The target is the bacterial ATP synthase epsilon chain.

Target sequence: MTKYSITMLKLKVVTPDAIIVDEIVDSISLPTESGMITVLNKHVPLVATIKSGEMTVRKGEAGIGYAVYKGLVNVRPHIKGLTEVVVLLESSEKVDQLDEEIAQAALTRAEEMQNEKEEELEFGATESIIERELNRIKIARKYKR

Starting binder: FKKKIKAQKVFLKELTDIAEIVIKMGENGEDPKEVGRLMKMVPRLLPVFLPAVDRLTKEIEAQ

Co-folded model of the target and the binder:
Amino acid sequence: MTKYSITMLKLKVVTPDAIIVDEIVDSISLPTESGMITVLNKHVPLVATIKSGEMTVRKGEAGIGYAVYKGLVNVRPHIKGLTEVVVLLESSEKVDQLDEEIAQAALTRAEEMQNEKEEELEFGATESIIERELNRIKIARKYKR
Amino acid sequence: FKKKIKAQKVFLKELTDIAEIVIKMGENGEDPKEVGRLMKMVPRLLPVFLPAVDRLTKEIEAQ
């Protein structure tokens, strides 16, 4: 009997700071610009952009949620015939590590910076912070209940 | 420090593989809206590597 089920994926999730996930899992769900996708074994090859939202990794009965901001996904065949999924993220946090009060304070600060420098600002740096903190707040509220 | 360098090496390798795929998609005229998004995202992710390289270079030069 092989070590791996035909329903499983090889998943690698990497940020610039760490390899977050490097294991065999049942599925991964990702927010893409084309919509939320769920990748199972035998998924066709795919490269797509990841937008802010919630990534969910399922292994057995357990689902682990991550807040994700921006990144890329590459779905490809693996050596043993499993589908391999590589997710590259600018940043990611497990849902249980999110703090709504910290995220709200960061959001408020970013909004103040944007208002103070509206004349000069055409760049998206403040908007990117706002988007990230809104995502964190949304996900933190979802799981606090 | 060493775990961060390993993660950055893996990140850069995988980003390079994706960039090659995106270039081929563009050359083939595949999915032009997604190729456009991919062409913007790939360079966005590249600067996350540069600060580590710059810091290491400065450490070497200070010897």

All structures and effects on binding here come from a prediction model, so they are presumably reasonable guesses, not measurements.

## Variant 1: V48K

Val48, on the binder's second helix, rests against the target's Pro16. Given V48K, the binder is predicted to bind about as well as before. The lysine instead forms a salt bridge with target Glu90, apparently an even trade for the nonpolar contact. The starting design remains the running best.

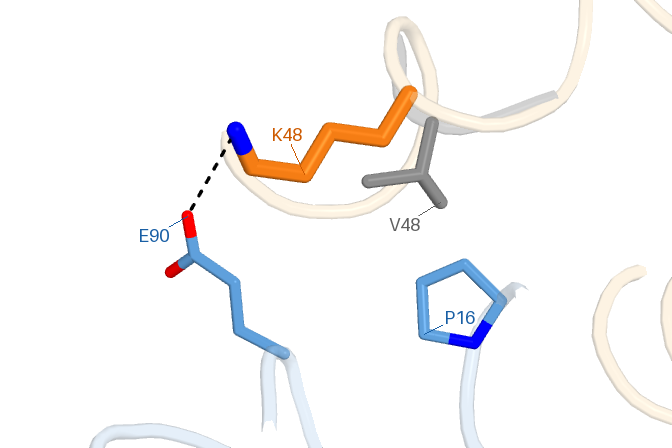
V48K beside target Pro16 and Glu90, with the old side chain gray, the new one orange and target residues blue. Here and below, any dashes link polar atoms that lie close in one sampled model; the discussion ignores those that don't recur across predictions.

## Variant 2: L38P

Leu38, in the binder's second helix, lies against the target strand carrying Val47, Ala48 and Thr49. With L38P the predicted hold is looser, and the mutation is dropped. Proline finds no lasting contact, the binder shifts, and its Ile21 and Glu34 also lose that strand. Both the missing leucine bulk and proline's tendency to distort a helix probably contribute.

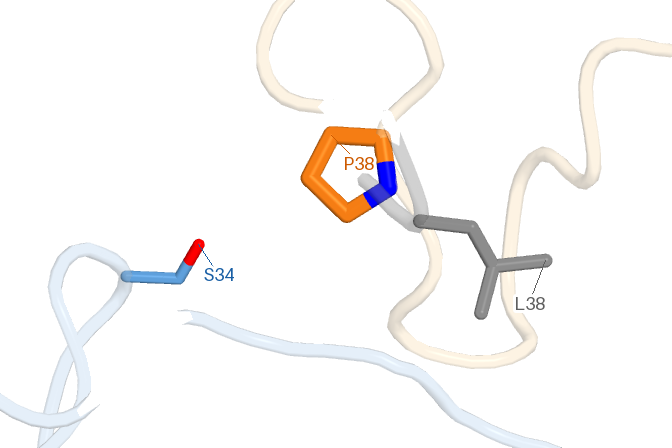
L38P near target Ser34, with the old binder superimposed on the new pose.

## Variant 3: I18T

Ile18, on the binder's first helix, sits against target Leu72, Asn74 and Leu88. Under I18T, the modelled interaction is essentially unaffected, so isoleucine stays. Threonine keeps Leu72, gives up Leu88 and hydrogen-bonds to Asn74. This patch has a polar edge, which may let a hydroxyl compensate for reduced packing.

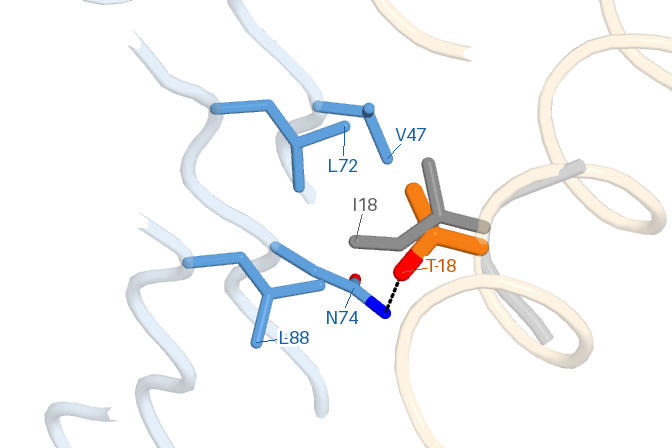
I18T among target Val47, Leu72, Asn74 and Leu88.

## Variant 4: Q8D

Consider Q8D, which replaces a first-helix glutamine lying against target Pro16. Relative to the running best, predicted affinity is neither raised nor lowered, and Gln8 is retained. The shorter aspartate only grazes the proline, while binder Met41 picks up target Thr49 and binder Val48 picks up target Glu90. These small changes may cancel.

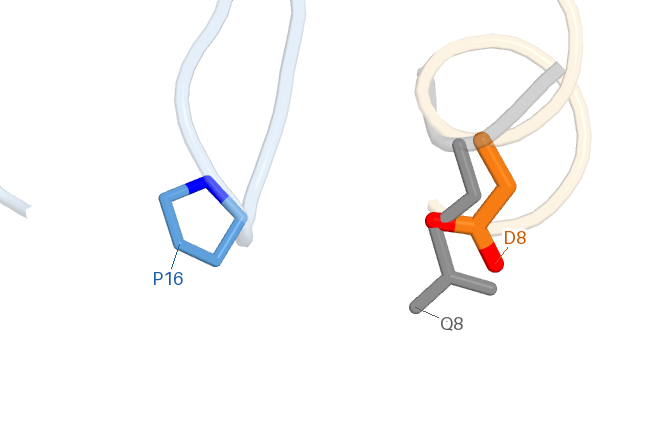
Q8D next to target Pro16.

## Variant 5: R44D

Binder Arg44, on the second helix, leans on target Lys70 and forms a salt bridge with target Glu90. The charge reversal R44D is predicted to be affinity-neutral and is not kept. Aspartate pairs with Lys70 instead. Because the target offers both charges here, either sign can apparently find a partner.

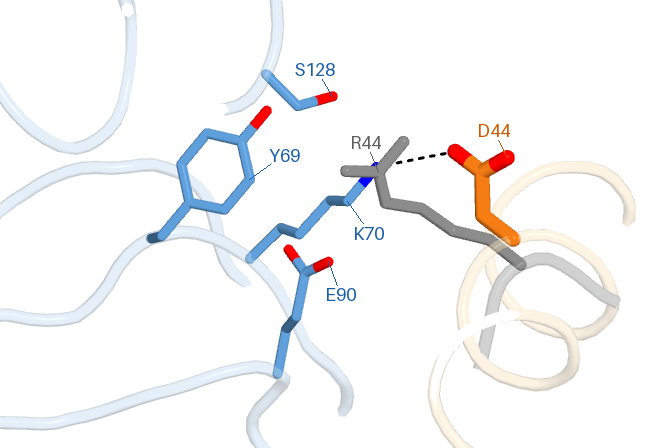
R44D with target Tyr69, Lys70, Glu90 and Ser128.

## Variant 6: I18R

I18R puts a long, charged side chain where binder Ile18 meets target Leu72, Asn74 and Leu88. In the prediction it appears to impair binding severely, and it is discarded. The binder can no longer be placed reliably, so there are no new contacts to interpret. A site that accepts the small, neutral threonine probably cannot accommodate arginine's bulk or bury its charge.

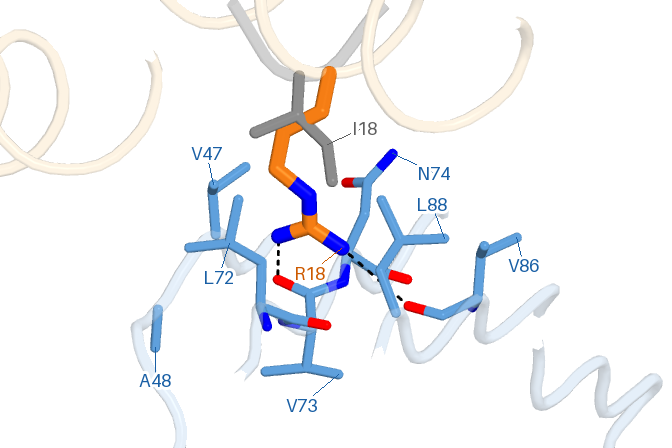
I18R with nearby target residues, including Leu72, Asn74 and Leu88.

## Variant 7: E34F

Glu34, early in the binder's second helix, touches target Ala48 and hydrogen-bonds to the backbone of Thr49. If the binder is given E34F, it is predicted to bind worse, so glutamate stays. The ring only brushes target Val47 and Ala48, and binder Arg37 loses target Glu33. Phenylalanine cannot make the hydrogen bond and seems to offer little packing in return.

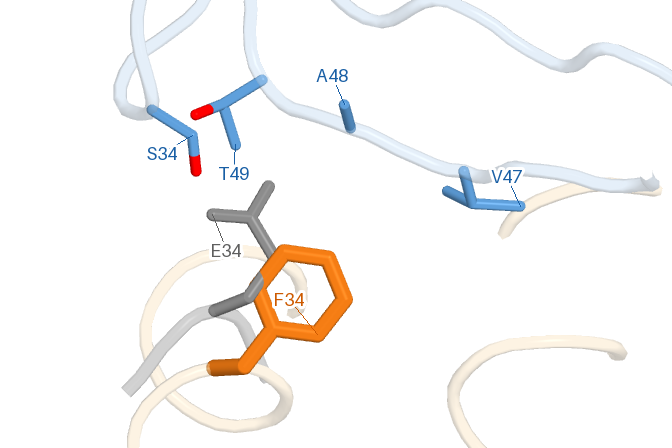
E34F beside target Ser34, Val47, Ala48 and Thr49.

## Variant 8: I18V

I18V trims one carbon from the binder side chain that contacts target Leu72, Asn74 and Leu88. The computed hold is neither tighter nor looser, and the running best stands. Valine still reaches Leu72 and Asn74, though not Leu88. As with threonine, a compact, uncharged, branched residue seems sufficient.

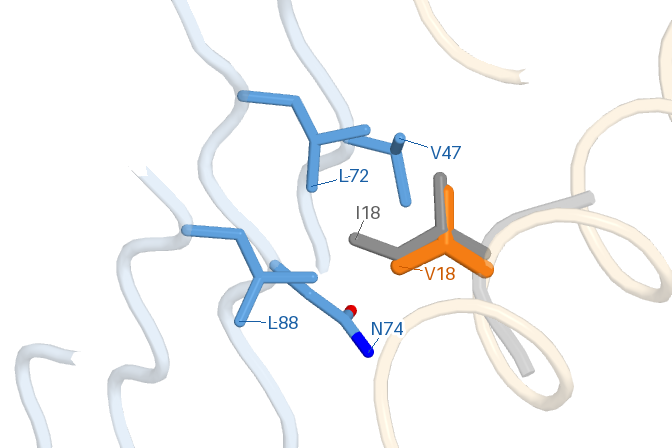
I18V among target Val47, Leu72, Asn74 and Leu88.

## Variant 9: L45M

Binder Leu45, on the second helix, contacts target Leu72 and Glu90. Under L45M, the interaction is expected to be about the same, so leucine remains. Methionine leaves Leu72 and spreads over target Gly71, Leu88, Leu89 and Glu90. Touching more residues need not help, perhaps because a flexible side chain costs more to hold still.

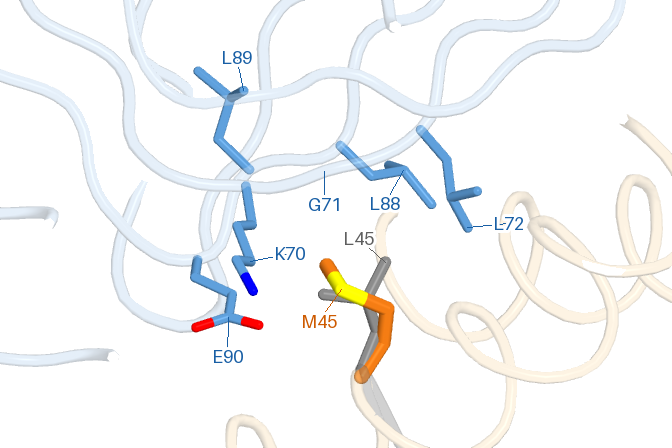
L45M with target residues including Gly71, Leu72, Leu88, Leu89 and Glu90.

## Variant 10: R37H

Consider R37H, at a second-helix arginine that lies against target Glu33. Predicted affinity stays level with the running best, and the mutation is left behind. Histidine makes only glancing contact with target Glu33 and Thr49. Binder Glu34 loses its Ala48 contact and its bond to the Thr49 backbone, while binder Met41 gains Thr49, possibly compensating.

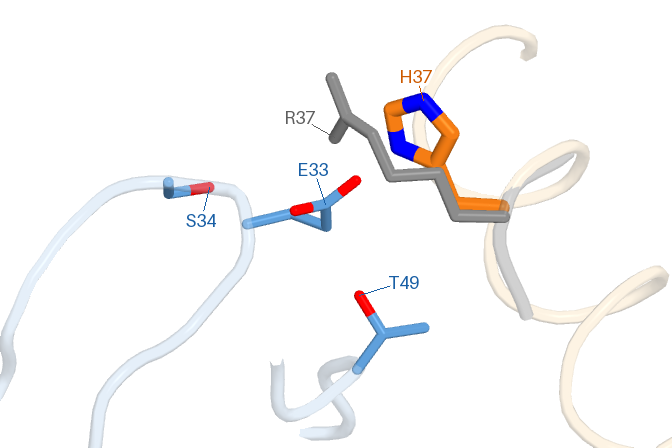
R37H near target Glu33, Ser34 and Thr49.

## Variant 11: Q8E

Q8E puts a charge on binder position 8, where glutamine contacts target Pro16, with little change in size. It comes out as affinity-neutral in the prediction and is not adopted. Like aspartate, glutamate hardly reaches the proline, which suggests that this contact contributes little.

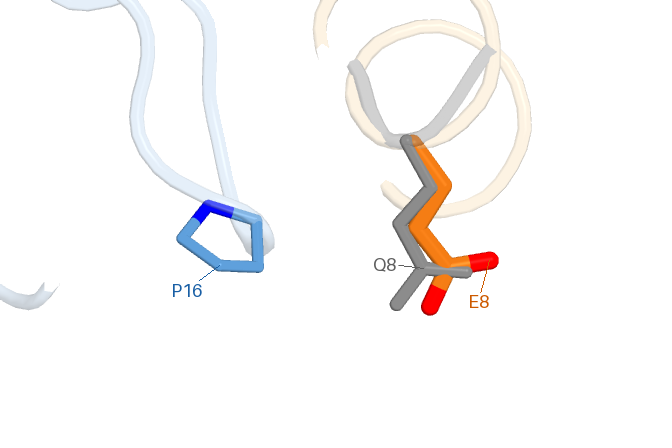
Q8E next to target Pro16.

## Variant 12: E14I

Glu14, on the binder's first helix, forms a salt bridge with target Arg76 and lies across Val86 and Leu88. E14I appears to have no real effect on modelled binding, so Glu14 stays. Isoleucine loses the salt bridge but keeps both nonpolar contacts. Either the ion pair is worth little, or a more hydrophobic side chain makes up for it.

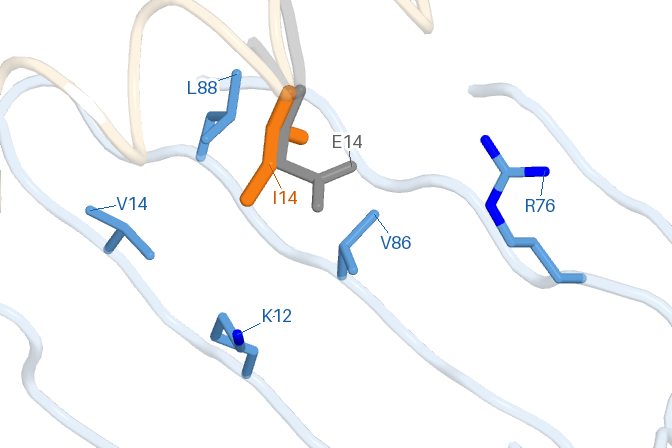
E14I with target Lys12, Val14, Arg76, Val86 and Leu88.

## Variant 13: K33E

Lys33, in the binder's second helix, has no persistent contact with the target. Given K33E, the binder is expected to bind better, and this variant becomes the running best. The glutamate has no steady partner either. Elsewhere, binder Met41, Val48 and Ala52 gain contacts with target Thr49, Glu90 and Pro16 respectively, while binder Lys4 loses its salt bridge to target Asp17. The charge reversal may subtly reseat the helix, but no direct contact explains the gain.

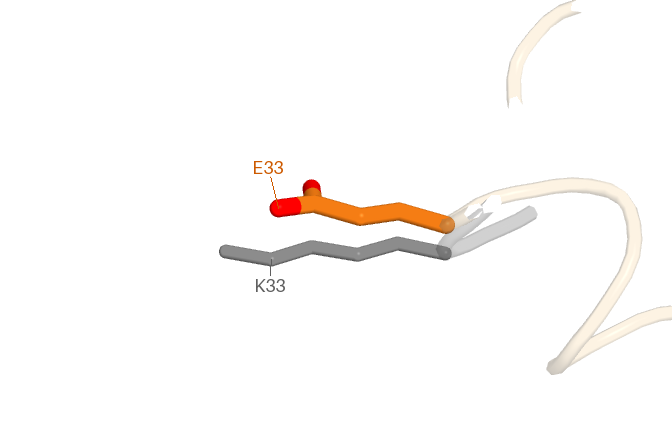
K33E on the binder, with no target residue close enough to draw.

## Variant 14: E30D

E30D shortens an acidic residue in a binder loop that does not steadily touch the target. The predicted hold is much the same, and the running best keeps K33E alone. Aspartate also stays clear of the target. Binder Glu34 loses its contacts with target Ala48 and the Thr49 backbone, again without evident cost.

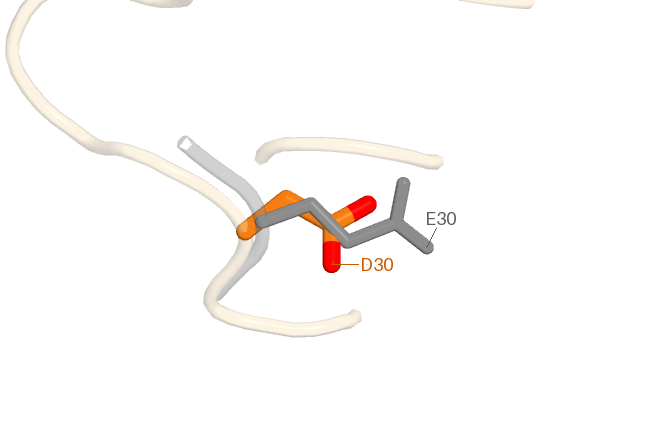
E30D on the binder, with no target residue within drawing range.

## Variant 15: E34R

E34R reverses the charge of the binder glutamate that meets target Ala48 and the Thr49 backbone. Under this variant, interaction is predicted to be disfavoured, and Glu34 is kept. Arginine bonds to the backbone of target Val47 instead, and binder Arg37 gains a salt bridge with target Glu33, but binder Gln8 and Ala52 lose contacts with target Pro16. Since other variants shed the Thr49 backbone bond harmlessly, the trouble with both arginine and phenylalanine may be their bulk or the lost negative charge.

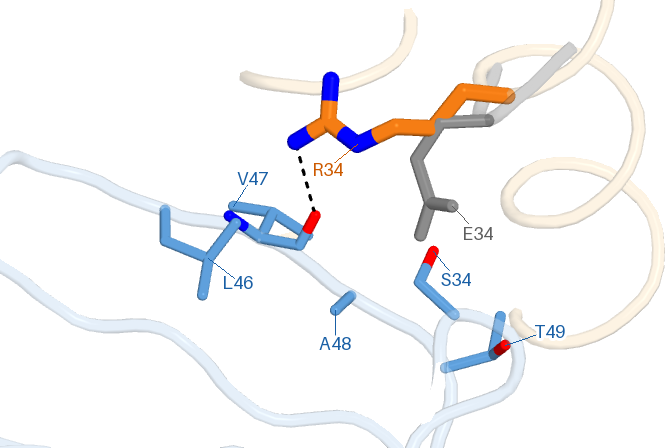
E34R beside target Ser34, Leu46, Val47, Ala48 and Thr49.

## Variant 16: P51K

Consider P51K, which replaces a proline in the binder's second helix that has no stable target contact. Relative to the running best, predicted affinity is greatly raised, and the mutation is carried forward. Lysine makes no lasting contact either. Binder Glu34 gains a hydrogen bond to target Thr49 and binder Phe49 loses target Pro16, which hardly explains so large an effect. Proline lacks the amide hydrogen a helix needs, so removing it plausibly steadies the helix, though the added charge could also matter.

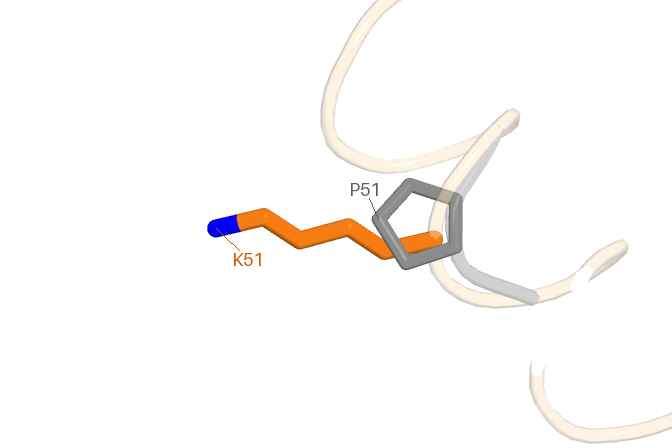
P51K on the binder, with no target residue near enough to show.

## What this target wants

The best design carries K33E and P51K, and is predicted to bind far better than the start, with a confidently modelled interface.

Final binder: FKKKIKAQKVFLKELTDIAEIVIKMGENGEDPEEVGRLMKMVPRLLPVFLKAVDRLTKEIEAQ

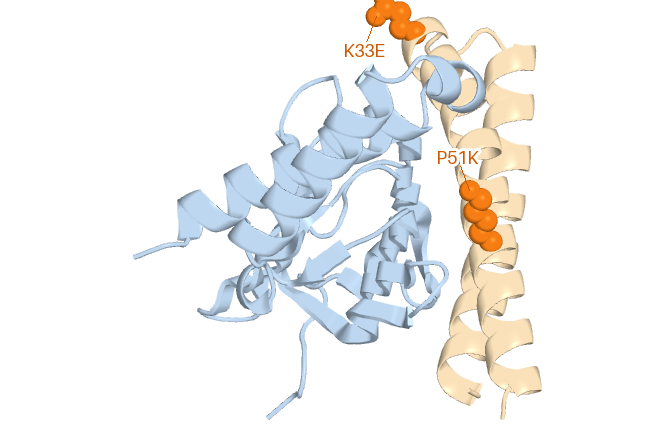
The final complex, with the target pale blue, the binder pale orange and the side chains changed by K33E and P51K as orange spheres.

The predictions favor two helices laying nonpolar side chains across the target's strands. Binder Phe11, Leu15 and Ile18 gather around target Leu88, binder Met41 and Leu45 cover target Leu72, and binder Leu38 lies along target Val47 to Thr49. Of these, Phe11, Leu15 and Met41 are untested, so their importance rests on structure alone. Binder position 18 suits a compact, uncharged residue such as isoleucine, valine or threonine, position 45 takes leucine or methionine, and position 34 does best with glutamate among the residues tried.

Binder positions 8, 14, 37, 44 and 48 tolerate the substitutions made, and adding or swapping a salt bridge there brings no predicted gain. The predictions argue against arginine at 18, proline at 38, and phenylalanine or arginine at 34. They favor glutamate at 33 and, most strongly, lysine in place of proline at 51. Neither steadily touches the target, which suggests that the helix presenting the interface deserves as much attention as the contacts themselves.